Scientist: The target is the putative HTH-type transcriptional regulator NMA1593 of Neisseria meningitidis.

Target sequence: MRLTTKGRFAVTAMLDLAMNAQTGAVKLSAISERQNISLSYLEQLFGKLRRAGLVESLRGPGGGYILAAPAARINIAQIIAAAEDRLDATQCGSKANCHHGAPCLTHDLWENLNKTINDYLGSVTLQSIIEQKNNGDGSRVVQFTHIH

Starting minibinder: GEEEKEHINKAMFVILDGMDEVEGDPNYHKYMQKIMKGFDRAKSLRQLLEIQIPIIKEFAEVSGSKEKVEKLEKRLEELLAEQLEREKQQ

Modelled complex:
């Protein structure tokens, strides 16, 4: 699996959603403005994310999007797979047919690298990224007021 | 309809995949912003392609990887030709 612009936008949008949905649904226009991603593109992206079961849309006043599962249960590999129109990260294509069914000399090397990348991204959750960000410098306590 | 939305989605992916090839270009962020604004201006596949092709042509003129940007431009021109042909058959 290769991280692309589509994957980066999806991960960024999902992180923004997870961080901002704690007090209610998040509008895509707000994500668009904060993250500098086209609203039209976000509408397409969130359609894919909803079909993949990663977000839910809520209608009415205060409507928008929320996560469909806790941030601790949504991993980065799922997000990237949904965004790249590959809807099943567990089916990520380890194709051993670089030469129409015959592997090239370095095929196993690239296959192992792809698996390592996929395993890593599958081990990283939205919650783990949020927690790392909240404790990233260790010198700043996350408080609503200020450090005394 | 649904077919039009799928064509628009494919074109957006083609554009972003092409931009991935030139992510290190000094003008990358400037033109990515223009592309994103162009996505918001378009209401149809034809309009999307007609907006984006001039943006990509402009980028090709200043890019250090001109051949890669022109390859993206050519792919978008092919998609536009396909769309115009579909419109003639409707």
């Amino acid at each position: 699996m290769r991280l692309t612009t589509k994957g980066r936008f999806a991960v960024t949008a999902m992180l923004d959603l997870a961080m901002n949905a704690q007090t209610g649904a998040v509008k895509l226009s707000a994500i668009s403005e904060r993250q500098n991603i086209s609203l039209s593109y976000l509408e397409q992206l969130f359609g894919k994310l909803r079909r993949a079961g990663l977000v839910e849309s809520l209608r009415g006043p205060g409507g928008g999007y929320i996560l469909a599962a806790p941030a601790a249960r949504i991993n980065i590999a799922q997000i990237i797979a949904a965004a790249e129109d590959r809807l099943d990260a567990t089916q990520c294509g380890s194709k051993a047919n670089c030469h129409h069914g015959a592997p090239c000399l370095t095929h196993d090397l690239w296959e192992n690298l792809n698996k390592t990348i996929n395993d890593y991204l599958g081990s990283v959750t939205l919650q783990s990224i949020i927690e790392q960000k909240n404790n990233g410098d260790g010198s700043r306590v996350v408080q609503f007021t200020h450090i005394h | 309809g649904e077919e039009e939305k799928e064509h628009i989605n494919k074109a957006m992916f083609v554009i972003l995949d092409g931009m991935d090839e030139v992510e290190g270009d000094p003008n990358y962020h400037k033109y990515m912003q223009k592309i994103m604004k162009g996505f918001d201006r378009a209401k149809s596949l034809r309009q999307l392609l007609e907006i984006q092709i001039p943006i990509i042509k402009e980028f090709a003129e200043v890019s250090g990887s001109k051949e890669k940007v022109e390859k993206l431009e050519k792919r978008l021109e092919e998609l536009l030709a396909e769309q115009l042909e579909r419109e003639k058959q409707q």

All structures and outcomes here are computed predictions, with no laboratory measurement behind them.

Should a binder carrying F13→I/D40→T bind worse than the starting design?

Colleague: Yes, it is predicted to be far worse, with no reliable bound arrangement. In the binder's first helix, F13 rests against target K6, Y41 and K48. In its second, D40 hydrogen-bonds to target S38 and the backbone of L39 and S40. Losing either the ring or the carboxylate could be responsible.

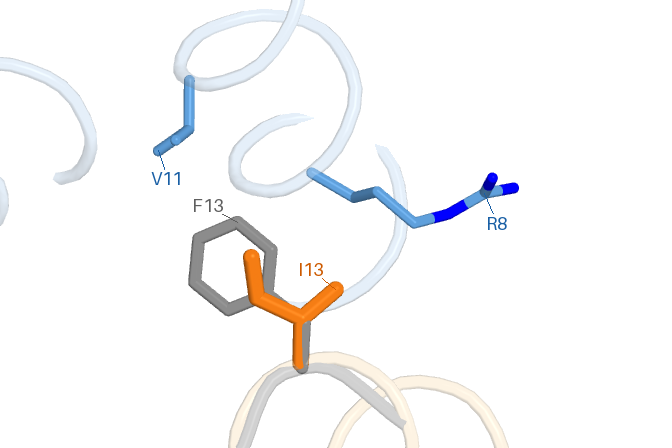
F13→I near target R8 and V11, with the old binder overlaid on the new pose (old side chain gray, new orange, target blue). These views use one predicted model apiece and draw its polar contacts as dashes; the description keeps to bonds found in a majority of the models.

Scientist: Is E23→L beneficial, detrimental or neutral?

Colleague: Beneficial, by prediction, making this the best design so far. The binder's loop residue trades a salt bridge with target R8 for packing against T4 and R8, perhaps because leucine suits their nonpolar portions. Binder D20 also gains a salt bridge with target R2.

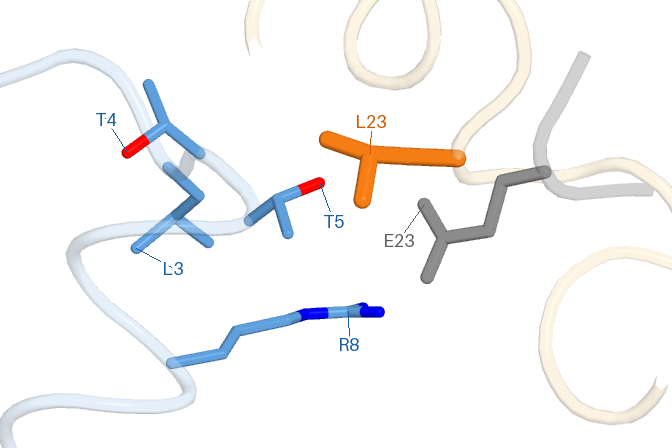
E23→L beside target L3, T4, T5 and R8.

Scientist: With L23 in place, is N9→Y/M12→Q likely to harm binding?

Colleague: Yes, it is predicted to be harmful. In the first helix, position 9 touches target Q44 either way, while position 12 exchanges packing against target S40, Y41 and Q44 for a hydrogen bond to S40. That bond may not repay the lost packing.

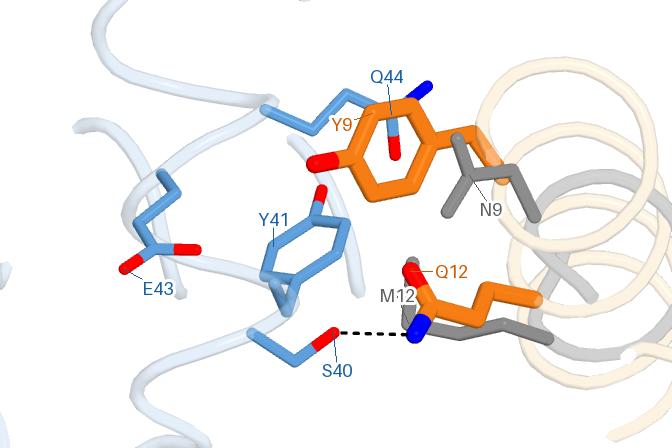
N9→Y/M12→Q with target S40, Y41, E43 and Q44.

Scientist: If we make M36→Y, do we lose affinity?

Colleague: Yes, predicted affinity falls sharply, and the binder's placement becomes uncertain. M36, in the second helix, nestles among target F9, I37, S38 and Y41. A rigid, bulky ring probably cannot fit where flexible methionine does.

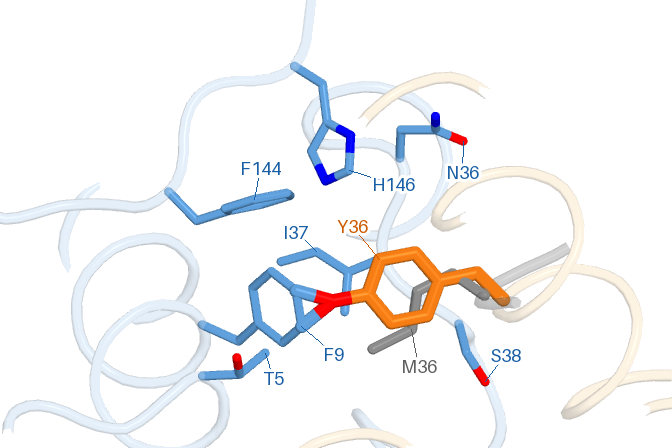
M36→Y near target F9, N36, I37 and S38.

Scientist: What is the expected outcome of M32→Y/Q33→K?

Colleague: Probably much weaker binding, with no convincing complex. In the second helix, M32 lies against target T5 and F9, whereas Q33 only grazes target N36 and H148. Crowding by tyrosine is plausible, but lysine's added charge could also matter.

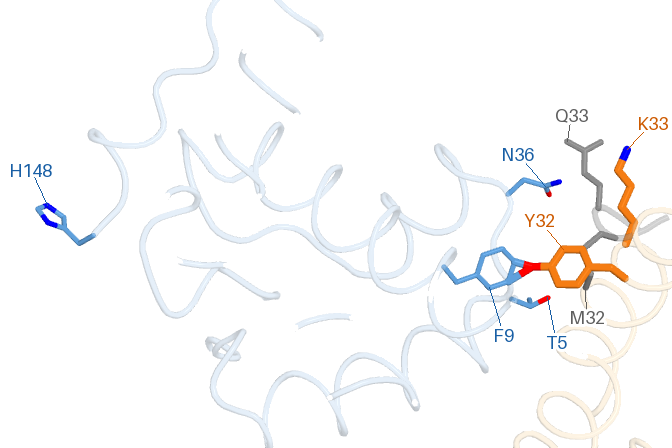
M32→Y/Q33→K with target T5, F9, N36 and H148.

Scientist: How does F13→W affect the bound state?

Colleague: The modelled bound state is destabilised. Tryptophan still touches target K6 and reaches K48, but gives up phenylalanine's contacts with Y41 and Q44. The larger ring seems to sit less well against that target helix.

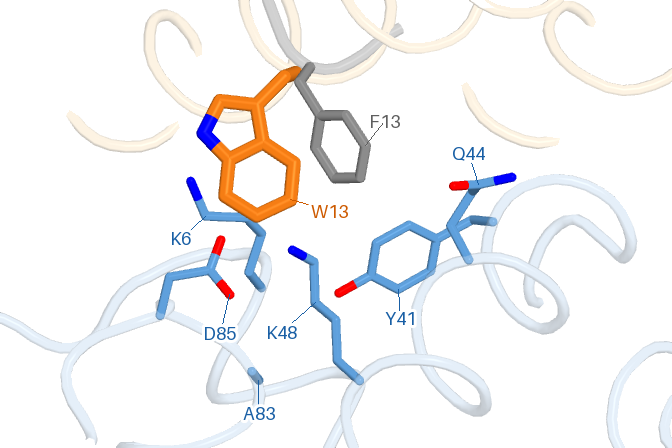
F13→W among target K6, Y41, Q44 and K48.

Scientist: Should D20→T/M36→Q bind worse than the best design so far?

Colleague: Yes, far worse in the prediction, which offers no dependable pose. Binder D20 forms a salt bridge with target R2 and hydrogen-bonds to T5, while M36 packs around target F9. Threonine removes the charge and glutamine makes a nonpolar contact polar, but this design cannot separate their effects.

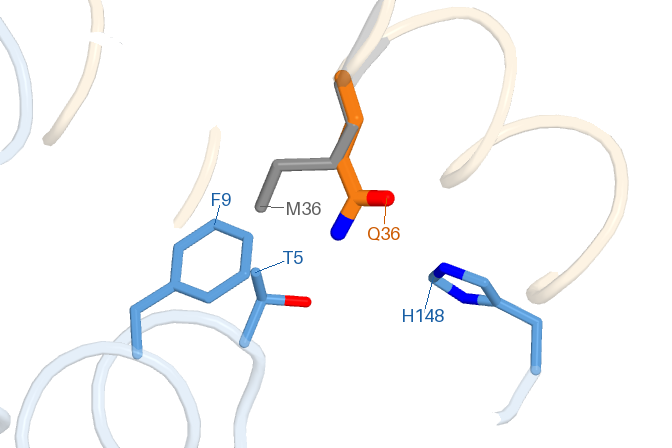
M36→Q near target T5, F9 and H148, with the old binder overlaid on the new pose.

Scientist: Which label fits L23→W/M32→V: beneficial, detrimental or neutral?

Colleague: Detrimental, as computed. Tryptophan in the binder's loop keeps target R8 and exchanges T4 for L3 and F144. Valine keeps target F9 but no longer reaches T5. Its shorter reach and poorer fit to helices may be the cost, though neither replacement is isolated here.

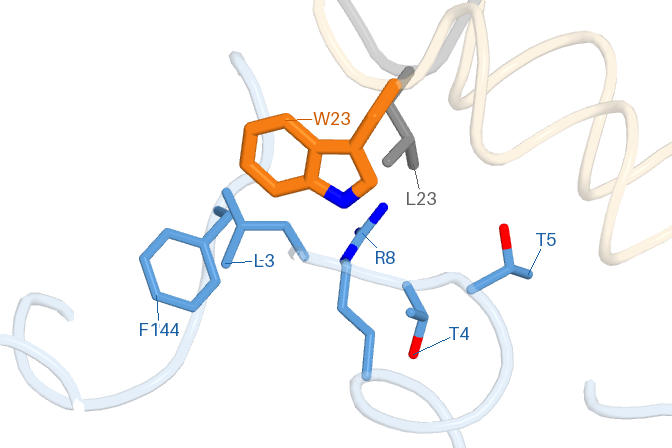
L23→W with target L3, T4, R8 and F144.

Scientist: Is H29→N/D40→G likely to be harmful?

Colleague: Yes, severely so in the prediction. Binder N29 still touches target H148 but loses histidine's hydrogen bond to its backbone. Glycine surrenders D40's hydrogen bonds to target S38, L39 and S40, and may loosen the second helix too. That looks like the greater loss, although both could contribute.

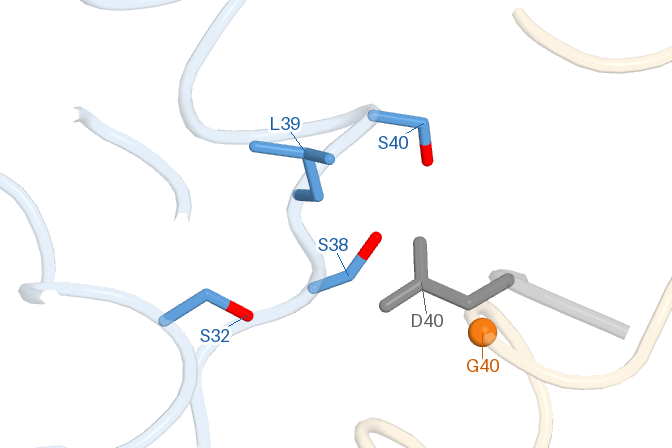
D40→G beside target S38, L39 and S40.

Scientist: Do we lose affinity with F13→D/M36→Q?

Colleague: No, we gain predicted affinity, and both replacements join L23 in the best design so far. Binder D13 forms salt bridges with target K6 and K48, answering positive charges that phenylalanine cannot. Q36 keeps packing against target F9, I37 and S38 while adding hydrogen bonds to the backbone of target N36 and S38. Either or both could explain the gain.

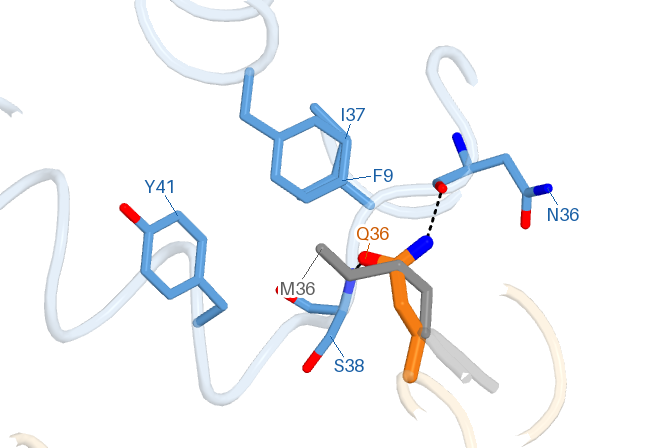
M36→Q among target F9, N36, I37, S38 and Y41.

Scientist: From there, what should we expect of Q36→N/D40→Q?

Colleague: Probably greatly diminished binding, with no trustworthy pose. Binder Q36 and D40 both hydrogen-bond to the target's backbone around S38. Asparagine may be too short to reach it, while glutamine at 40 is longer than aspartate and uncharged.

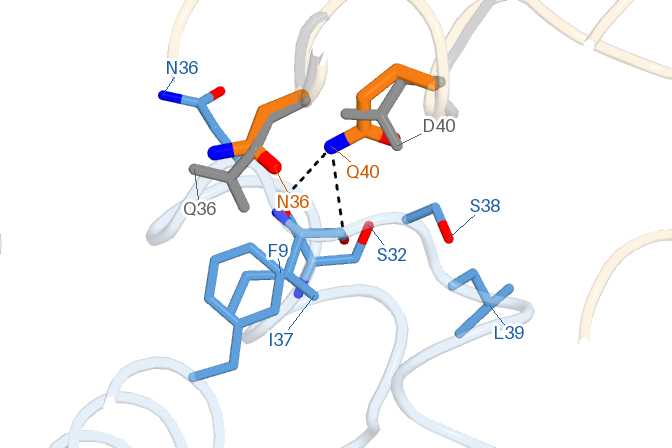
Q36→N/D40→Q near target F9, I37, S38 and L39, with the old binder overlaid on the new pose.

Scientist: What does Q36→F/D40→F do to the bound state?

Colleague: It strongly destabilises the modelled complex, leaving the binder without a clear position. Phenylalanine side chains cannot replace the hydrogen bonds around target S38, and their bulk may crowd that loop.

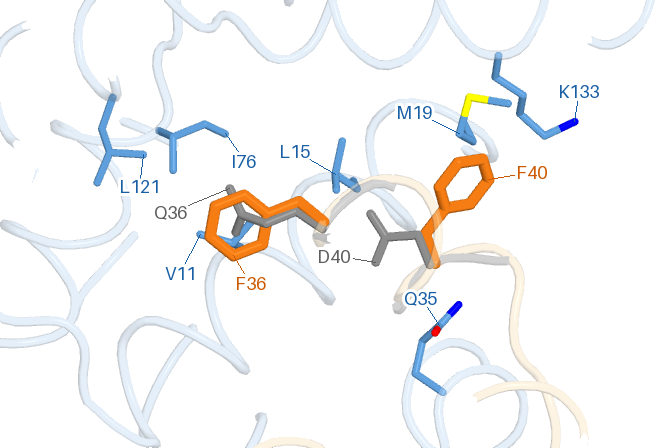
Q36→F/D40→F near target V11, L15, M19 and Q35, with the old binder overlaid on the new pose.

Scientist: Should M32→N/F39→S bind worse than the best design so far?

Colleague: Yes, it is expected to bind far worse, and no credible pose emerges. Binder M32 now only brushes target T5, while F39 leans on target S38 and makes a backbone hydrogen bond with S40. Small polar replacements may remove useful packing or weaken the second helix itself.

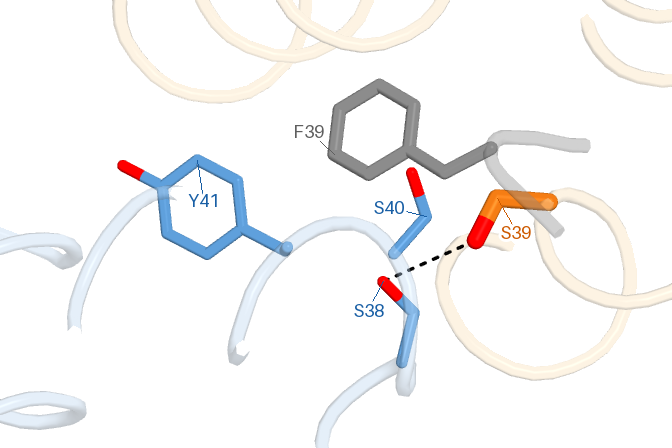
F39→S beside target S38, S40 and Y41.

Scientist: Would you call Q36→N/D40→H beneficial, detrimental or neutral?

Colleague: Strongly detrimental by prediction, with the pose unresolved. The amide at 36 is again shortened, and histidine is a bulky substitute for a small carboxylate. The hydrogen bonds around target S38 to S40 probably need a close match in length and chemistry.

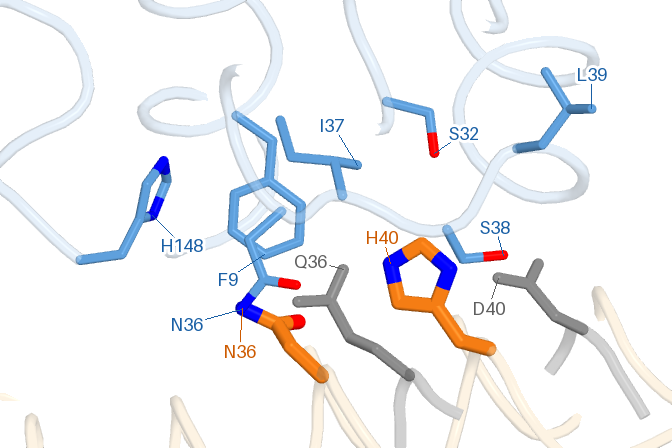
Q36→N/D40→H with target F9, N36, I37, S38 and L39.

Scientist: Is L23→W alone likely to hurt binding?

Colleague: No, it is predicted to be neutral, so L23 stays. Leucine now only skims target L3 and T5. Tryptophan rests against target R8, to which binder Y28 gains a hydrogen bond, but binder D13 and L16 lose their contacts with target K6. These changes may cancel.

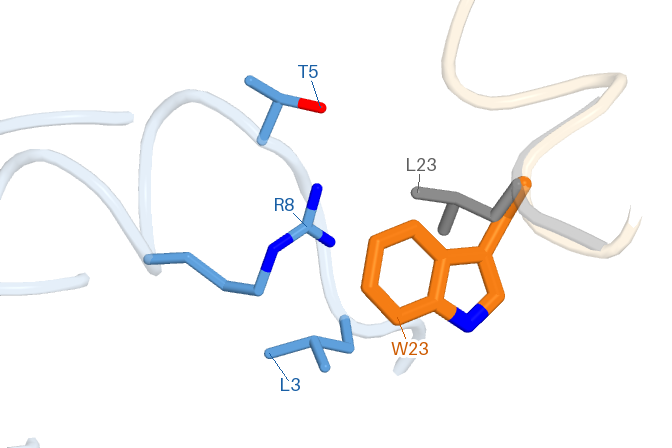
L23→W near target L3, T5 and R8.

Scientist: If we make N9→Y/M12→Q on this background, do we lose affinity?

Colleague: No, predicted affinity rises slightly, and the pair is carried forward. Binder Y9 preserves asparagine's contacts with target Q44. Q12 now hydrogen-bonds to both target S40 and Q44 while packing against Y41. That fuller engagement may explain why a previously unfavourable pair helps alongside D13 and Q36, even though binder F39 and D40 each lose a hydrogen bond to target S40.

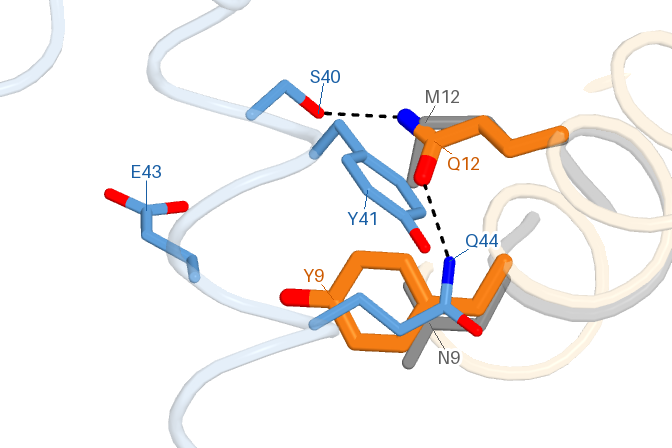
N9→Y/M12→Q beside target S40, Y41, E43 and Q44.

Scientist: What outcome is expected for Q12→L/L16→W?

Colleague: Probably much poorer binding, without a well-defined complex. Leucine cannot make Q12's hydrogen bonds. Binder L16, a turn further along the first helix, fits among target K6, F9 and Y41, where tryptophan may be too large.

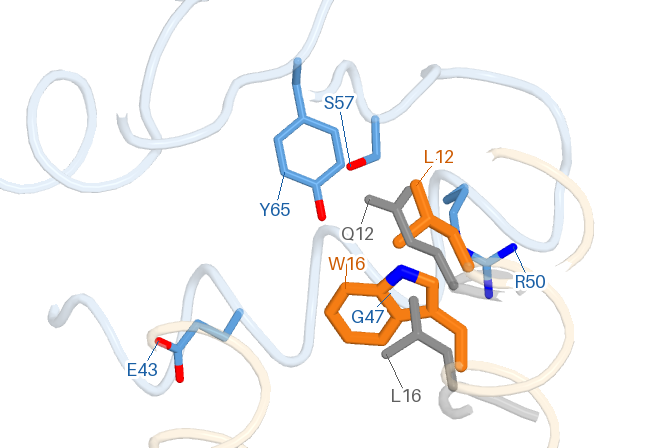
Q12→L/L16→W near target E43, G47, R50 and Y65, with the old binder overlaid on the new pose.

Scientist: How would you characterise the impact of Y9→N/Q36→M on the bound state?

Colleague: Its predicted stability is about unchanged, so Y9 and Q36 stay. Binder N9 contacts target Q44 as tyrosine does. Methionine loses the hydrogen bond to the backbone of target S38 but adds packing against I37, and binder K5 gains a salt bridge with target E43. Neither Y9 nor Q36 appears essential.

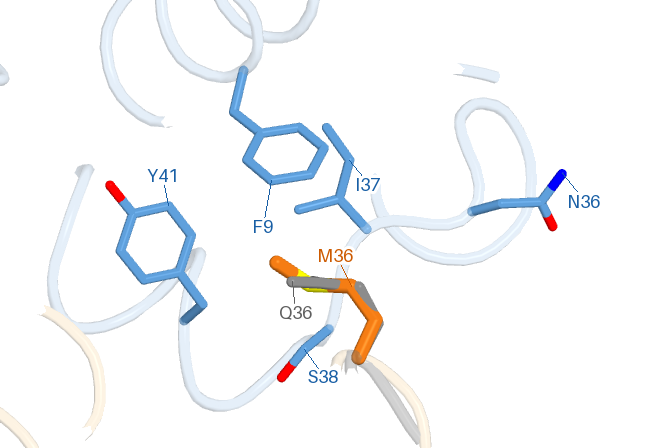
Q36→M among target F9, N36, I37, S38 and Y41.

Scientist: Which design is best overall?

Colleague: The one carrying N9→Y/M12→Q/F13→D/E23→L/M36→Q. It is predicted to bind far better than the start, with a confidently modelled interface.

Its sequence: GEEEKEHIYKAQDVILDGMDEVLGDPNYHKYMQKIQKGFDRAKSLRQLLEIQIPIIKEFAEVSGSKEKVEKLEKRLEELLAEQLEREKQQ

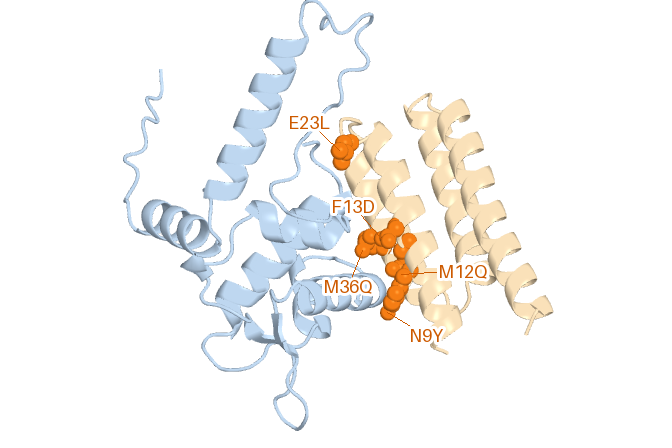
The whole final complex, with the target pale blue, the binder pale orange and side chains that differ from the start as orange spheres.

Scientist: What does this target want from a binder?

Colleague: The predictions favor acidic side chains around a core of moderate bulk. Binder D13 pairs with target K6 and K48, D17 with K6, and D20 hydrogen-bonds to T5, as does Y28. D40 holds target S38 to S40. Every design replacing it fares far worse, though always with a second replacement.

In the core, they favor binder L16 and M32 against target F9, F39 against target S38 and Y41, and a flexible glutamine or methionine at 36. Glutamine at 12 appears useful when it engages target Y41 and Q44 as well as S40. Position 9 accepts asparagine or tyrosine, and position 23 prefers leucine to glutamate, with tryptophan tolerated on its own.

They argue against aromatic rings at 36 and tryptophan at 13. Less certainly, since the evidence comes from paired replacements, they discourage enlarging L16, shortening 32, 36 or 39, and giving up the carboxylates at 20 and 40.